Designing a minibinder for a Granulibacter bethesdensis cytosolic protein

A surface that mixes acidic side chains, exposed backbone and hydrophobic patches poses a chemical problem: a binder must cover the nonpolar parts while compensating the polar groups it strips of water. The target here, a cytosolic protein from Granulibacter bethesdensis, presented such a site.

Target sequence: MYNQLIIQSYQNSIYLLSITEMCPSAILPEIEDYEKISGGSTWKNRVIGFIEACCNTGIAEIDTGREISAQEAIDNLKNTVRKIENGAPWYGYQLYSTAYGKELIKTFNIDEVNAPLSWSFLEWAKLHLLK

Starting sequence of the 94-residue binder: MLEEIKKVVKEALELVEKEPKVEIDFDIDKDIEELEEKLKGETDGEKELVIRNRTYRLAHKLYEYKDDILNKEGSEEIAEKVLKKIQELLDMVD

Every structure and binding outcome below came from computation, and none from measurement. The binder met the target mainly through helix 3, flanked by contacts from helices 2 and 4. Each variant was built from and compared with the best design so far, called the reference, and only a variant that ranked higher replaced it. Residues belong to the binder unless assigned to the target.

1. The swap N53K replaced a helix 3 asparagine that hydrogen-bonded to the backbone of target E21 and C23 and lay against target M22 and A26. It made predicted binding far weaker. No reliable complex emerged, probably because lysine was too long for the space and could not reproduce the amide's hydrogen bonding.

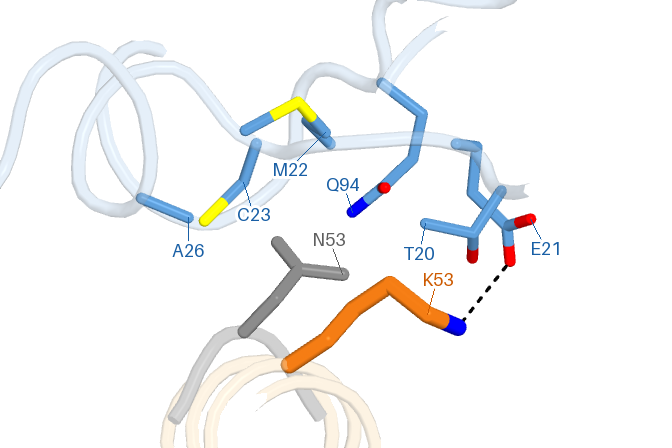
N53K beside target E21, M22, C23 and A26, with the old side chain gray, the new one orange and target residues blue. Each close-up shows one of several predicted models, with close polar atoms joined by dashes; the discussion ignores those that don't recur across predictions.

2. A59I, Y63E and D94S were made together. On helix 3, A59 had grazed target I84, and Y63 had rested on target I84 and E85; the terminal D94 had brushed target K36 and R82. Set against the reference, the variant showed far inferior computed binding and could not be placed with confidence. Repulsion between E63 and target E85 was plausible, but no swap was tested alone.

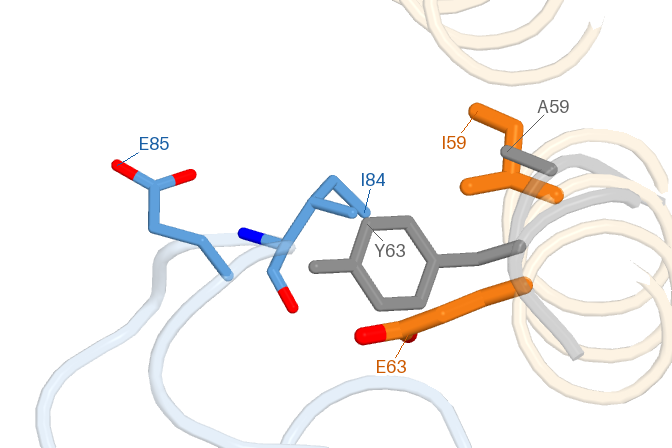
Y63E and A59I beside target I84 and E85.

3. R52K altered a helix 3 arginine that formed salt bridges with target E32 and D33. The predicted consequence for complex formation was negligible. Lysine kept the charge but scarcely reached target E32, suggesting that those bridges were dispensable.

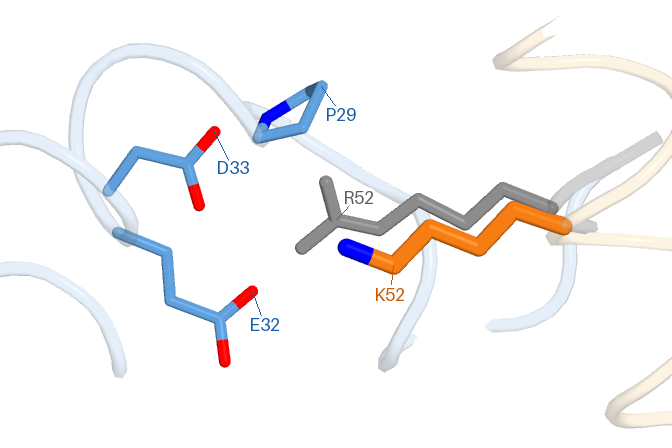
R52K with target P29, E32 and D33.

4. E46R, R52Y and R57M changed three charged residues on helix 3. E46 had lain against target Y15, E112 and V113, hydrogen-bonding to the tyrosine and the valine backbone; R52 had paired with target E32 and D33, and R57 with target E21. Once the swaps were made, the modelled interaction was severely undermined. No dependable arrangement remained, perhaps because several polar contacts were disturbed at once.

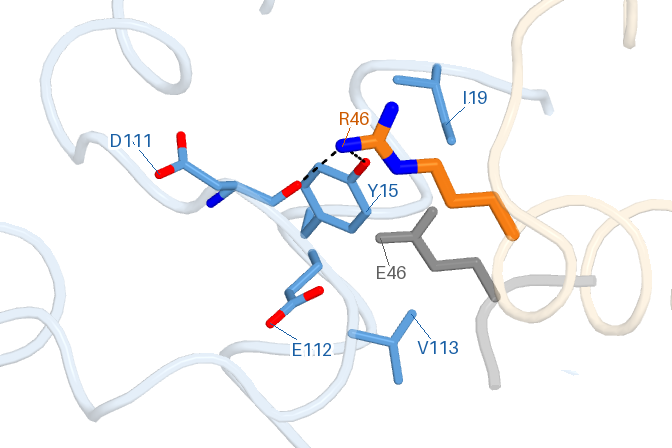
E46R near target Y15, E112 and V113.

5. R52A cut the arginine that paired with target E32 and D33 back to a methyl group. The prediction was that this weakened binding. Alanine held no lasting target contact. Since lysine had sufficed without salt bridges, side-chain length or polarity may have mattered here.

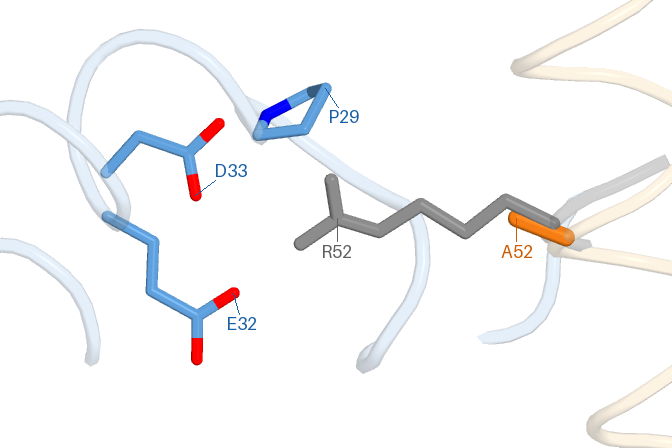
R52A with target P29, E32 and D33.

6. E42L replaced a loop glutamate that lightly touched target Y15 and I19. It made predicted binding stronger, and this variant became the reference. Leucine only grazed target I19, so the contacts did not explain the gain, although shedding a negative charge near an acidic target may have helped.

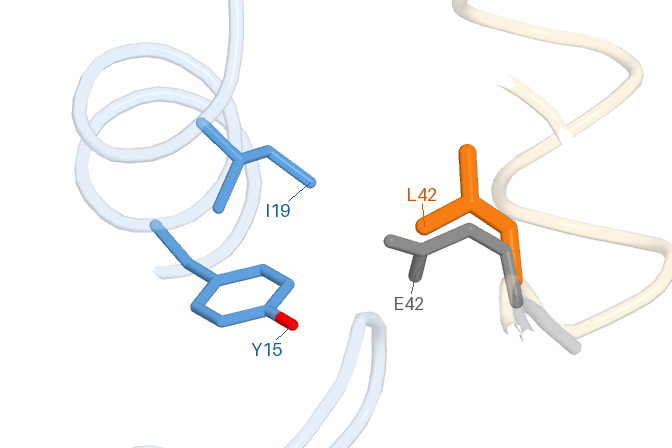
E42L beside target Y15 and I19.

7. R52P exchanged the arginine, whose salt bridge in this reference was to target D33, for proline. In comparison with the reference, computed binding was far inferior. P52 made no persistent contact, though elsewhere E46 gained a hydrogen bond to target Y15 while leaving target E112, and D94 paired with target R82. Proline lacks a backbone amide hydrogen and probably destabilized helix 3.

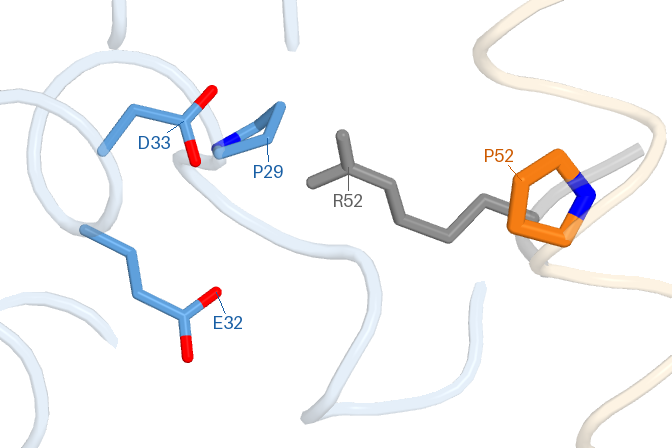
R52P with target P29, E32 and D33.

8. N53Y, H60V and L90N were combined. N53 had bonded to the backbone of target E21 and C23; H60, also on helix 3, had fitted against target A88, Y91 and G92; and L90, on helix 4, had covered target I84. With these swaps, the predicted interaction was badly undermined, leaving no trustworthy bound structure. Crowding at position 53 or poorer packing at either of the others could have been responsible.

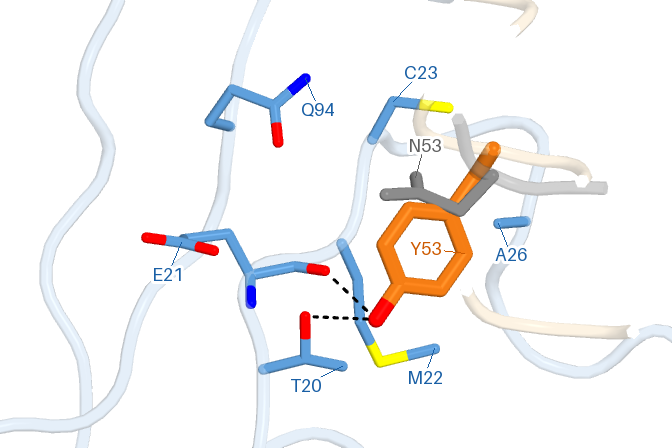
N53Y among target E21, M22, C23 and A26.

9. L90W enlarged the helix 4 leucine resting on target I84. It made modelled binding much weaker. Yet tryptophan touched both I84 and Y91 of the target, Y63 gained a hydrogen bond to the backbone of target E85, and D94 paired with target K36. These contacts left the loss unexplained; the bulky ring may have strained the fit.

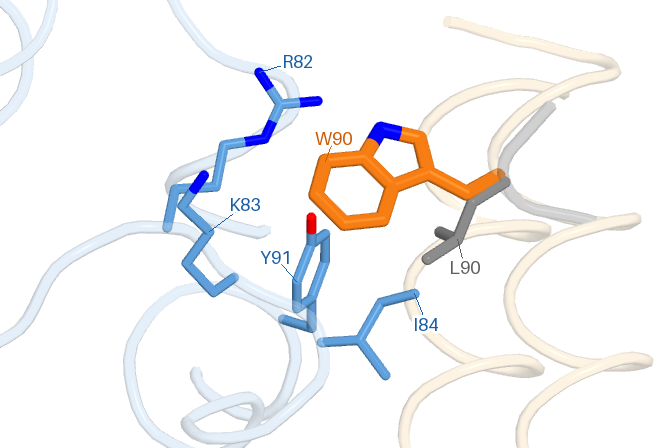
L90W near target R82, I84 and Y91.

10. H60M replaced the histidine seated against target A88, Y91 and G92. Set against the reference, the variant had inferior predicted binding. Methionine lay on target I84 and Y91 but left A88 and G92, a loss apparently not offset by new contacts from Y63 and D94. A flat ring probably fitted over those small target residues better than a flexible chain.

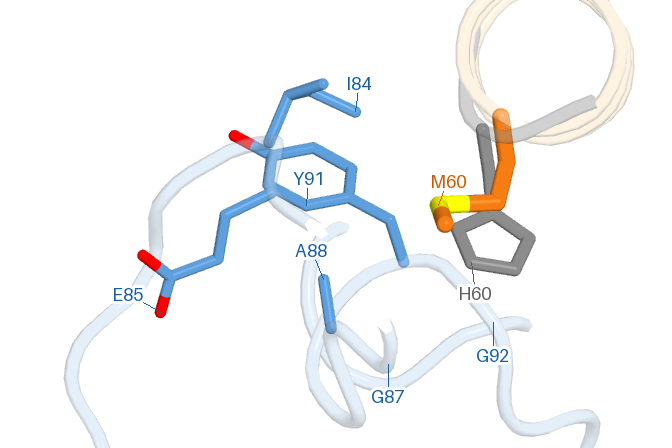
H60M among target I84, A88, Y91 and G92.

11. Y56R changed a helix 3 tyrosine that lay across target C23, S25, A26 and Y91 and hydrogen-bonded to target R82. The computed consequence for complex formation was a large loss. Arginine kept the packing partners but brought its positive charge close to target R82, making repulsion the likely cause. K38 also lost its hydrogen bond to target T20, and L49 its contact with target P29.

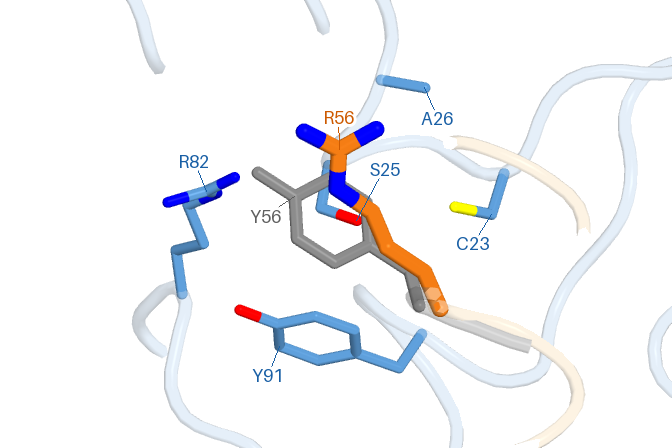
Y56R with target C23, S25, A26, R82 and Y91.

12. G45K added a side chain at a helix 3 position that had no consistent target contact. The swap was predicted to strengthen binding and joined E42L in the reference. Lysine only brushed target V113 and N114, while E46 no longer sat close to the like charge of target E112. Eased repulsion, or a steadier helix without glycine, could have accounted for the gain.

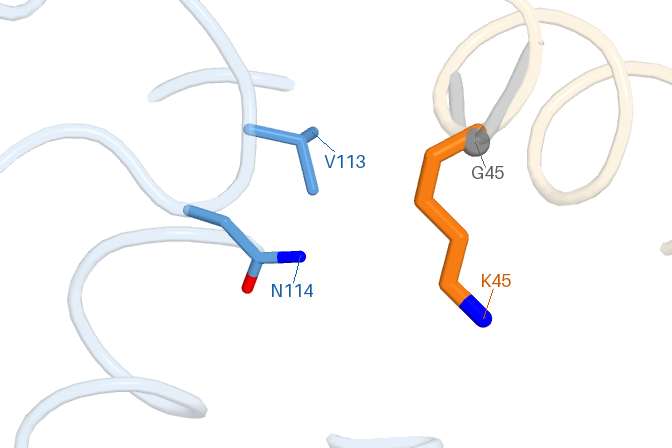
G45K beside target V113 and N114.

13. Y56D put a short acid in place of the tyrosine that contacted target C23, S25, A26, R82 and Y91. Once it was made, the modelled interaction was roughly preserved, and the reference kept tyrosine. Aspartate formed a salt bridge with target R82, hydrogen-bonded to target S25 and still touched target Y91. These bonds, with new ones from R57 and D94, apparently compensated for lost packing.

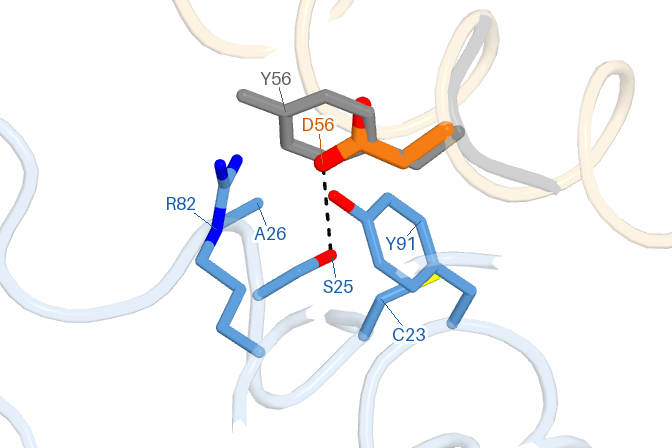
Y56D with target S25, R82 and Y91.

14. R57K exchanged the helix 3 arginine paired with target E21 for another base. It made essentially no difference to predicted binding and was not retained. Lysine kept the salt bridge and also leaned on target Q94, so either cation seemed adequate.

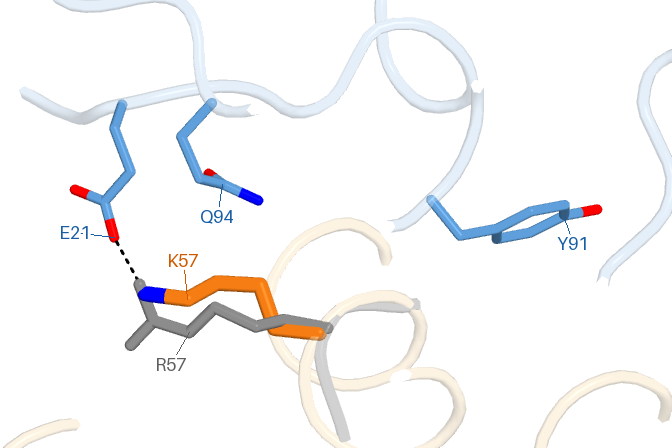
R57K near target E21, Y91 and Q94.

15. R52E reversed the charge of the arginine paired with target D33. The variant's computed binding was about level with that of the reference, and arginine stayed. Glutamate, like alanine, made no lasting target contact, so contacts could not explain their different outcomes. A long, polar side chain of either charge seemed sufficient, although the two were tested on different references.

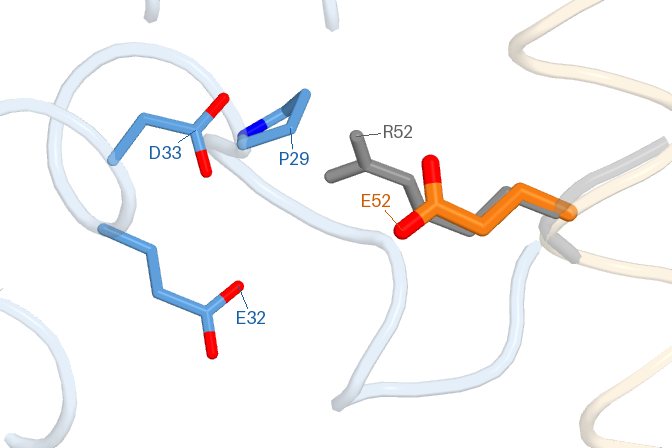
R52E with target P29, E32 and D33.

16. Y63K, I86A and L90V surrounded target I84. Y63 had rested on it and on target E85, while from helix 4, I86 had skimmed it and L90 had pressed against it. Together the swaps were predicted to strengthen binding, and all were kept. K63 lay against target I84, E85 and G87, A86 still skimmed target I84, and V90 met target I84 and Y91. K45, A59 and L83 also settled onto target V113, I84 and E85, respectively. Less bulk may have allowed a closer fit, but no single swap could be credited.

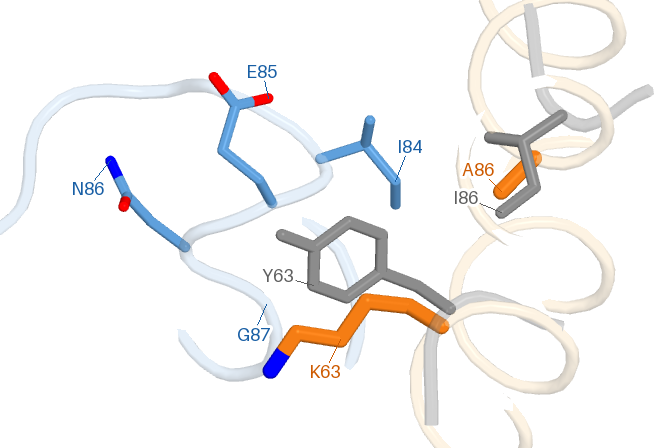
Y63K and I86A near target I84, E85, N86 and G87.

The best design carried E42L, G45K, Y63K, I86A and L90V. Its predicted binding was far better than that of the start, and its interface was modelled with confidence.

Final sequence: MLEEIKKVVKEALELVEKEPKVEIDFDIDKDIEELEEKLKGLTDKEKELVIRNRTYRLAHKLKEYKDDILNKEGSEEIAEKVLKKAQELVDMVD

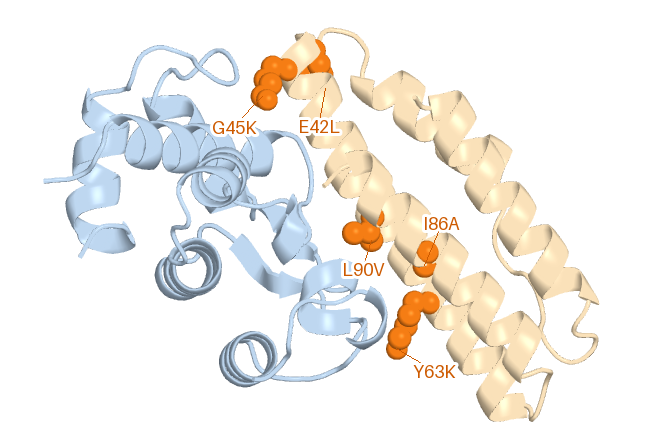
The final complex, with the target pale blue, the binder pale orange and side chains that differ from the start as orange spheres.

The predictions favored an interface carried by helix 3. At its center, they preferred a compact amide at position 53 to bond with the target backbone, and histidine over methionine at 60. Position 56, facing target R82, accepted tyrosine or aspartate; 57 took either arginine or lysine opposite target E21; and 52 tolerated long polar residues of either charge. K38, E46 and L49 also held contacts in the final model, but none was varied alone.

At the edges, the predictions favored leucine at 42, lysine at 45, and the slimmer combination of K63, A86 and V90 around target I84. They disfavored lysine at 53, a positive charge at 56, alanine and especially proline at 52, and tryptophan at 90, even though that ring added contacts.